A phenylalanine in a surface loop marks this site on an N-acetyltransferase from Corynebacterium, beside a run of strands bearing aromatic and charged side chains. The binder is a nanobody (VHH), numbered sequentially along its chain, as is the target. All structures are predicted, and every outcome is computed from them rather than measured.

Target sequence: MEQTSSPGTNAAQGDSRLEVSRTESSYLLDVEGQRAGFADFLDRGEVRDFNHTVVFPEFRGRGLSAPLIEGALQDTRRAGLKVRPTCSAVARFIEGNPEYQDLVVQEG

Starting nanobody: QVQLQESGGGLVQAGGSLRLSCVASGRTSSNDLKVWFRQAPGKERKFVAAIYLKSTAYAESVKGRFTISRDNAKNTVHLQMNSLKPEDTAVYYCHSLLHRTTSEYWGKGTQVTVSS

The two are predicted to dock like this:
Amino acid sequence: MEQTSSPGTNAAQGDSRLEVSRTESSYLLDVEGQRAGFADFLDRGEVRDFNHTVVFPEFRGRGLSAPLIEGALQDTRRAGLKVRPTCSAVARFIEGNPEYQDLVVQEG
Amino acid sequence: QVQLQESGGGLVQAGGSLRLSCVASGRTSSNDLKVWFRQAPGKERKFVAAIYLKSTAYAESVKGRFTISRDNAKNTVHLQMNSLKPEDTAVYYCHSLLHRTTSEYWGKGTQVTVSS
């Protein structure tokens, strides 16, 4: 098993070979070496703003946004950052997974 | 390395069309992920469209009006923008995520201005 560049704990769980990695602006999801999607972000101080999530049509209907988003949130926690869930997919994921609510930035 | 050059921006009336191009040079692959983003004055950069191989994705606000395509022989990605609206006014950026890496590159952007 190749090690992912993401420090997240959900790589390859339950599926074939899933890898979540990070660039300076995006988390990337690869399935068996093929790019299945990405989640864009922008950092402002101590807040990572997740502003768009894409799963390409050939990979939709397989629940793949969940491992992408969860890997991104776990990496963000390890980086000591808070989350602004501007993207509706990320917001909905957090609503369904309350253990990530503590990451959400509190802006009065 | 990779360099991205956008072109095709300009001033157009609402309802009109523009075609943007992004030419890539350097160490590129036809399998690179290409994304168009846009940034309006005073706003955050927003996703517009992406193409990976034959697969495409669009922001909801542009579906049915914009079409992304690529010409691998010319290392060029296009964004056909039809039925333009004033809210499409922005600097449009080409973005490339290199195949099988986490390396990414940005163009300098091209201005699109849609007058009402």

At the start, the nanobody's L33, A50, Y52, S55 and A57 gather around that phenylalanine, target F56. Framework F47 rests on target F38, H52 and V54, and framework E44 forms a salt bridge with target R44. CDR3 meets target residues 22 to 25. Each design alters the nanobody and is compared with the baseline, the best design so far.

L33W+T56I is expected to reduce affinity. In CDR1, tryptophan keeps the leucine's contacts with target F38 and F56 and adds R35 and G37, while position 56 in CDR2 only grazes the target either way. The extra contacts bring no benefit, perhaps because the large ring fits less comfortably. The start remains the baseline.

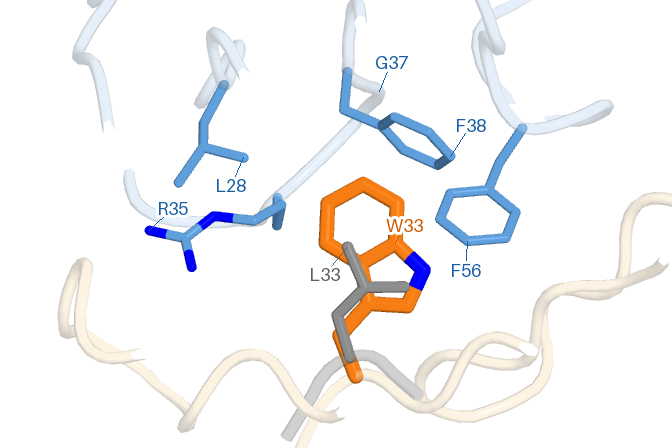
L33W near target R35, F38 and F56, with the old side chain gray, the new one orange and target residues blue. Here and below, any dashes link polar atoms that lie close in one sampled model; only those that persist from model to model count as bonds in the text.

H95L+T101S is expected to enhance affinity and becomes the baseline. Both CDR3 positions stay at the fringe, 95 near target S25 and 101 near target L28 and R35. Nanobody V35 gains packing on target F38, while T102 and E104 each lose a contact. These shifts do not clearly explain the gain.

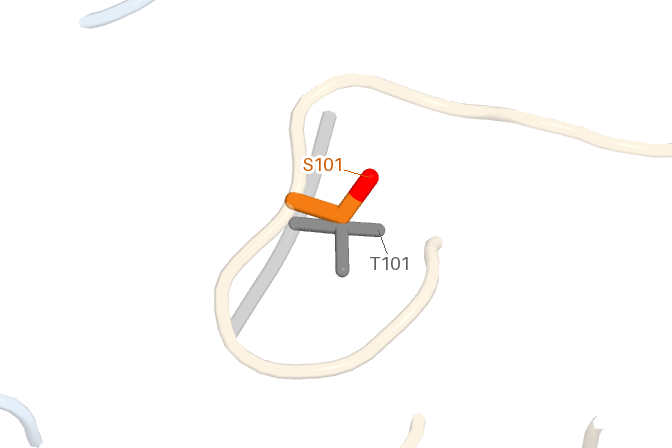
T101S, with no target residue close enough to be drawn.

With L33V+E104Y, a large drop in affinity is expected. No reliable complex is predicted, so only the old contacts offer clues. L33 lies against target R35, F38 and F56, and E104 in CDR3 hydrogen bonds to target T23 and S25. A shorter valine and a bulky tyrosine could each disturb these arrangements.

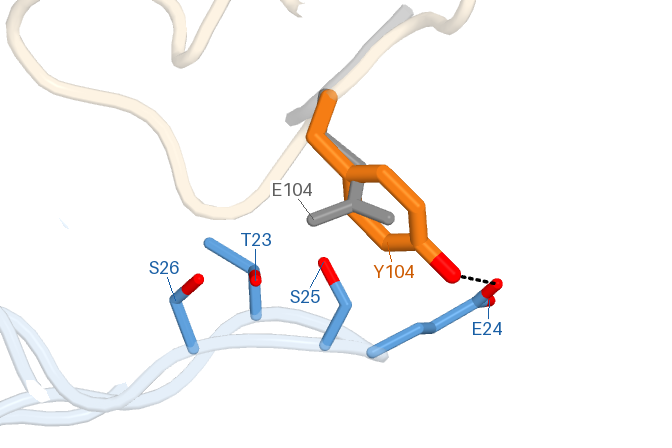
E104Y near target T23, E24, S25 and S26.

L95D+L98S is also expected to reduce affinity sharply. The model cannot place this nanobody with confidence, although the two leucines only brush target S25 and R35. Their slight contacts do not account for the result; polar replacements may unsettle CDR3 itself.

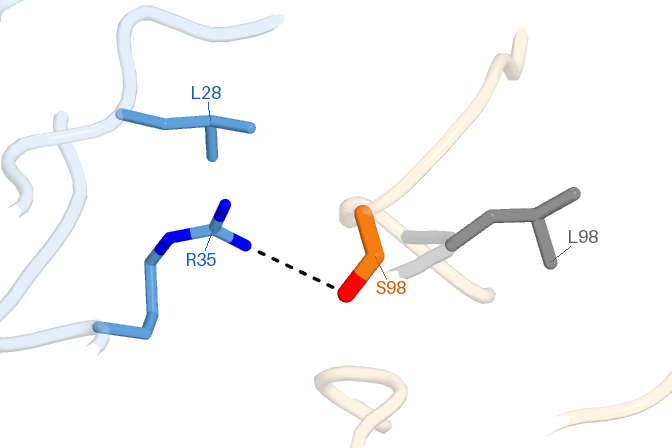
L98S near target L28 and R35.

Lower affinity is expected from Y52F+L95V. In CDR2, phenylalanine still packs against target Q34, R35 and F56, but lacks the hydroxyl and loses the hydrogen bond to the R35 backbone. Valine gives up a faint contact with target S25. Either change could be responsible, and neither is kept.

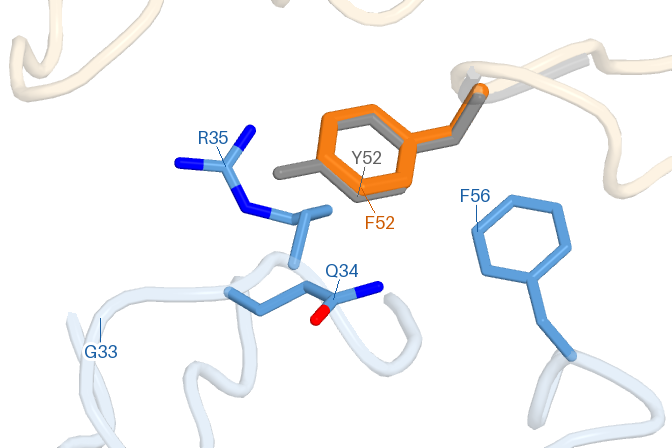
Y52F near target Q34, R35 and F56.

L98P+H99Y is expected to enhance affinity, and both changes enter the baseline. Where histidine has no stable contact, Y99 lies against target G33 and hydrogen bonds to its backbone, which glycine leaves accessible. Proline skims target R35 as leucine does and may stiffen CDR3. The new tyrosine contacts plausibly help, even as nanobody T102 leaves target R22.

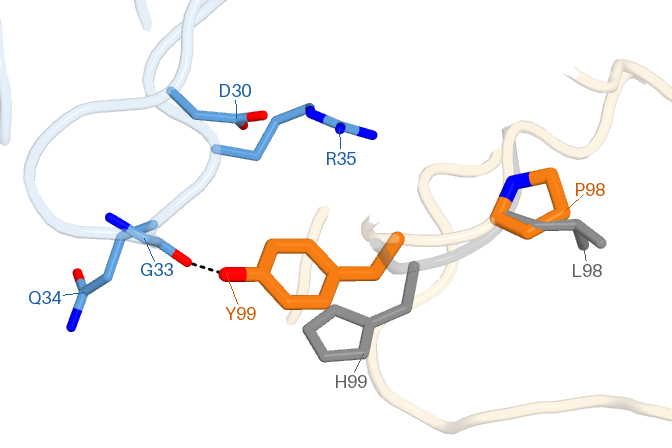
H99Y and L98P near target D30, G33, Q34 and R35.

Y52M+L95Q leaves expected affinity about the same, so the baseline stands. Methionine preserves packing on target R35 and F56 without the backbone hydrogen bond, while glutamine adds a hydrogen bond to target S25. Nanobody Y99 loses its packing on target G33. The gains and losses may cancel, or the bond from position 52 may matter little.

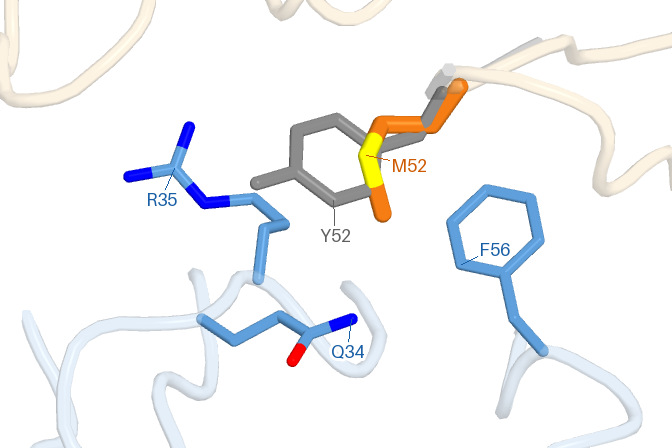
Y52M near target Q34, R35 and F56.

For Y52E+E104H, the expectation is much weaker affinity. No dependable binding arrangement emerges. Glutamate would put a charge where tyrosine covers target F56, and histidine may not reproduce E104's hydrogen bonds to target T23 and S25. Removing the like-charge pairing with target E24 does not rescue the design.

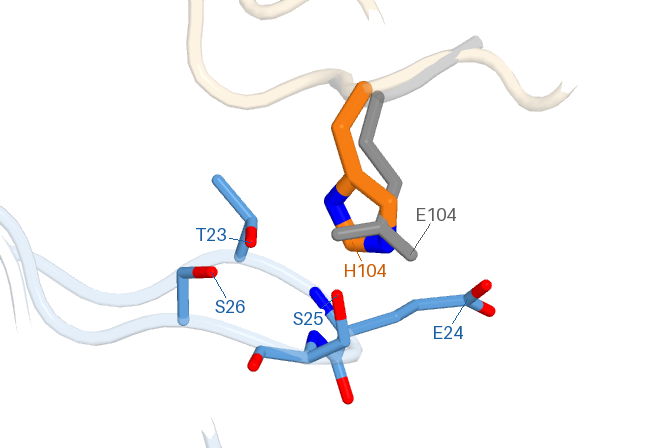
E104H, with the variant laid onto the earlier design's pose, near target T23, E24, S25 and S26.

L95H+R100G is expected to enhance affinity and forms the new baseline. The restored histidine lightly touches target S25 and S26, and position 100 stays marginal to target R35. Losing arginine may ease repulsion there, or glycine may let CDR3 settle differently. Farther away, nanobody E44 gains a hydrogen bond to target N51, and the F47 backbone gains one to target H52, although nanobody K63 now approaches the like-charged target R60.

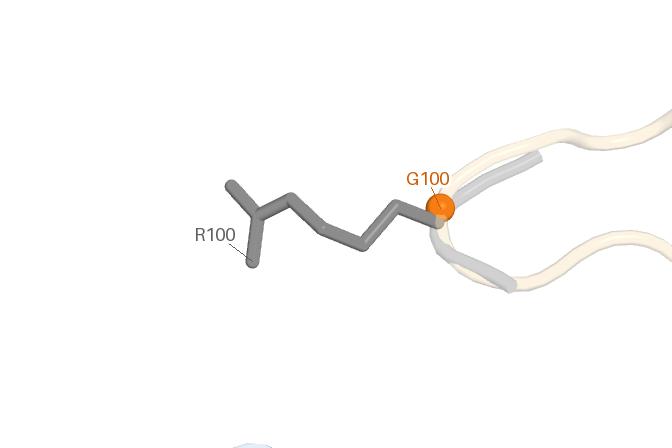
R100G, with no target residue near enough to be drawn.

L33G+S103G is expected to reduce affinity greatly. Glycine removes all of position 33's packing on target R35, F38 and F56, probably leaving a gap beside the two rings. Position 103 in CDR3 loses only a glancing contact with target T23. Nanobody L97 shifts from target T23 to F38, evidently without making up the loss.

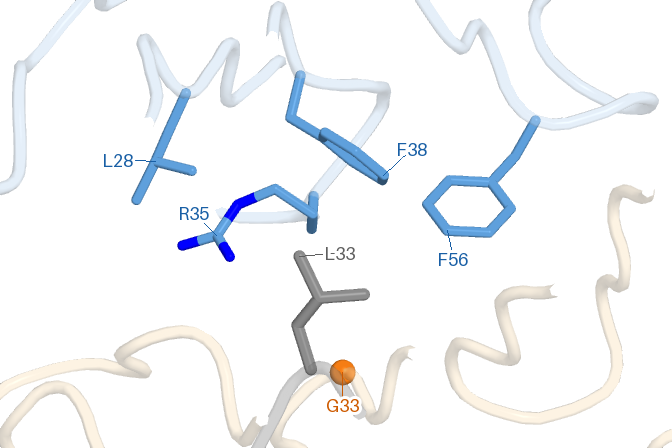
L33G near target L28, R35, F38 and F56.

A steep fall in affinity is likewise expected for L33F+E104D. Phenylalanine retains target F38 and F56 but trades R35 for L28. The shorter aspartate still bonds to target S25, yet loses the bond to T23 and the packing along this loop, suggesting that reach matters as well as charge. Nanobody Y99 also leaves target G33.

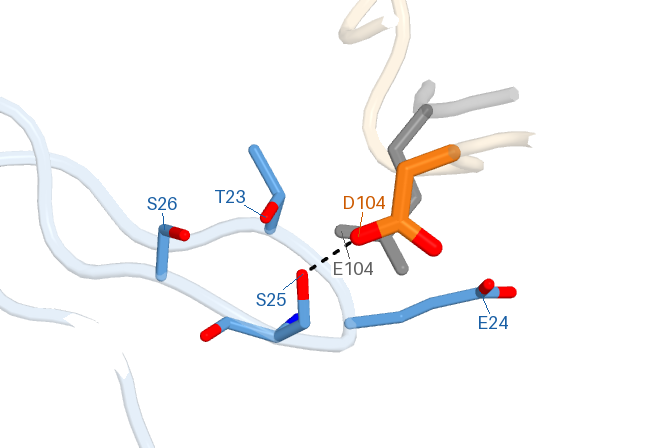
E104D near target T23, E24, S25 and S26.

Y52M+Y99H is expected to lower affinity substantially. Methionine again covers target R35 and F56, but histidine hardly reaches target G33, whereas Y99 packs on D30, G33 and R35 and bonds to the G33 backbone. The framework hydrogen bonds to target N51 and H52 also vanish. Since Y52M appears earlier in a neutral pair, position 99 is the likelier cause.

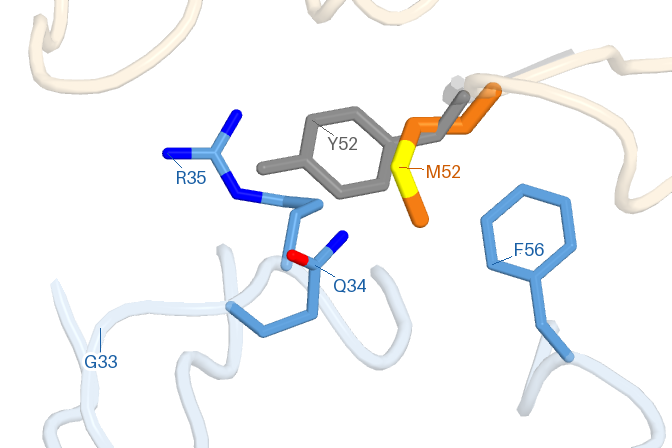
Y52M near target G33, Q34, R35 and F56.

T56S+Y99L is expected to reduce affinity. Serine stays as peripheral to target F56 and P57 as threonine. Leucine keeps contact with target R35 but loses D30 and G33, and its side chain cannot hydrogen bond. The same two framework bonds disappear, and the pattern again suggests a preference for tyrosine at 99.

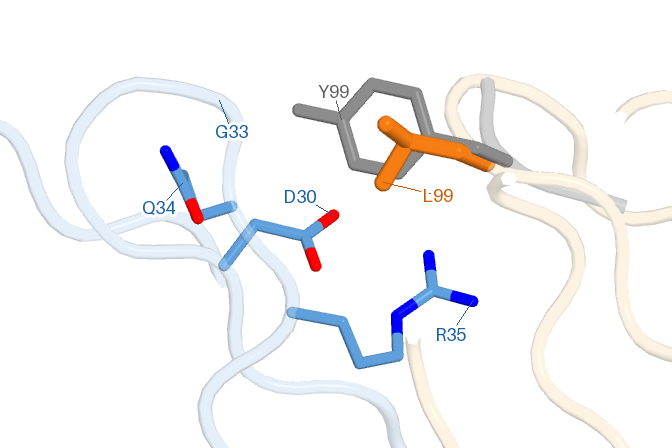
Y99L near target D30, G33, Q34 and R35.

With I51T+A57R, expected affinity falls heavily. The predicted placement is too uncertain to yield contacts. In CDR2, I51 only grazes target F56, whereas the small A57 sits against it. Arginine could crowd that spot and repel nearby target R60, while threonine at 51 might weaken the nanobody's own packing.

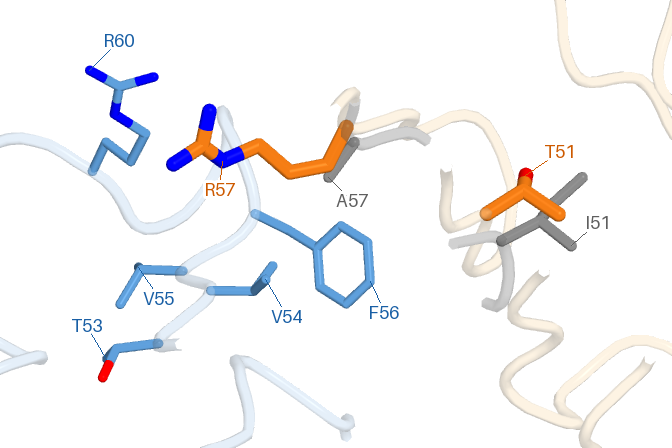
A57R and I51T near target V54, F56 and R60.

L33F+T56K is expected to reduce affinity by a wide margin. Phenylalanine adds target L28 to the leucine's contacts, and lysine remains at the edge of target F56 and P57. However, nanobody A50 loses target F38, and Y99 loses target D30 and its bond to G33. Both L33F designs disrupt A50 and Y99, suggesting that the ring displaces other contacts.

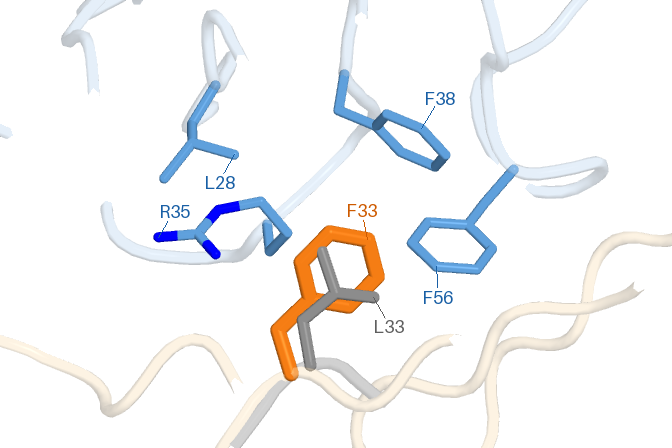
L33F near target L28, R35, F38 and F56.

Much lower affinity is expected from A57T+L97R. Threonine keeps target F56, adds V54 and hydrogen bonds to R60. In CDR3, arginine forms a salt bridge with target D40, but the leucine's packing on target T23 and L28 and its backbone bond to R35 are gone. Nanobody V35 and F37 also lose target F38 and D40, respectively. The new polar contacts apparently cannot repay the lost packing.

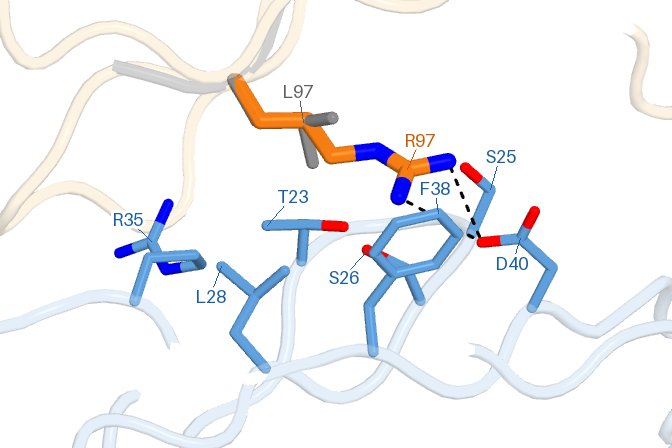
L97R near target T23, L28, R35, F38 and D40.

The best design overall is the baseline reached with L95H+R100G. It differs from the start by L98P+H99Y+R100G+T101S, with position 95 back at histidine. Its interface is confidently predicted, and it is expected to enhance affinity greatly over the start.

Final nanobody: QVQLQESGGGLVQAGGSLRLSCVASGRTSSNDLKVWFRQAPGKERKFVAAIYLKSTAYAESVKGRFTISRDNAKNTVHLQMNSLKPEDTAVYYCHSLPYGSTSEYWGKGTQVTVSS

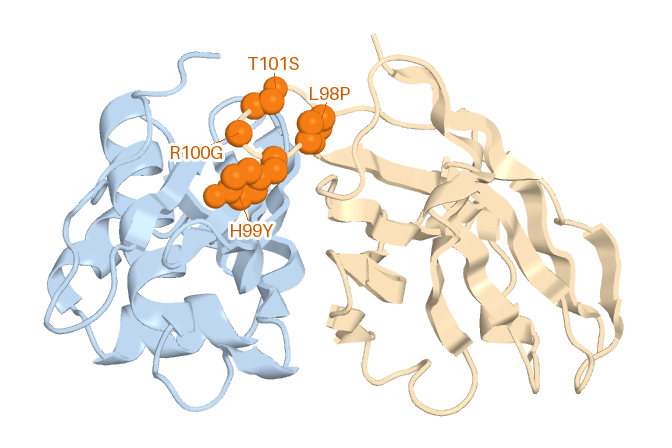
The whole final complex, with the target pale blue, the nanobody pale orange and side chains that differ from the start as orange spheres.

The predictions favor a close, largely nonpolar fit around target F38 and F56. On the nanobody, that means leucine at 33, where designs with larger or smaller residues all fare worse, and small alanines at 50 and 57. Position 52 suits tyrosine, though methionine may serve. V35, F37 and F47 extend the packing, while E44 pairs with target R44 and S55 bonds to target E58. These supporting contacts, like that of A50, are not tested directly.

In CDR3, the predictions favor leucine at 97 against target T23 and L28, tyrosine at 99 reaching target G33, and glutamate at 104 bonding to target T23 and S25. P98, G100 and S101 accompany the gains, perhaps by shaping the loop. Because changes come in pairs, each individual preference remains an inference. The models argue against charges at nanobody positions 52, 57 and 97, against shortening E104, and against adding contacts at the expense of existing packing.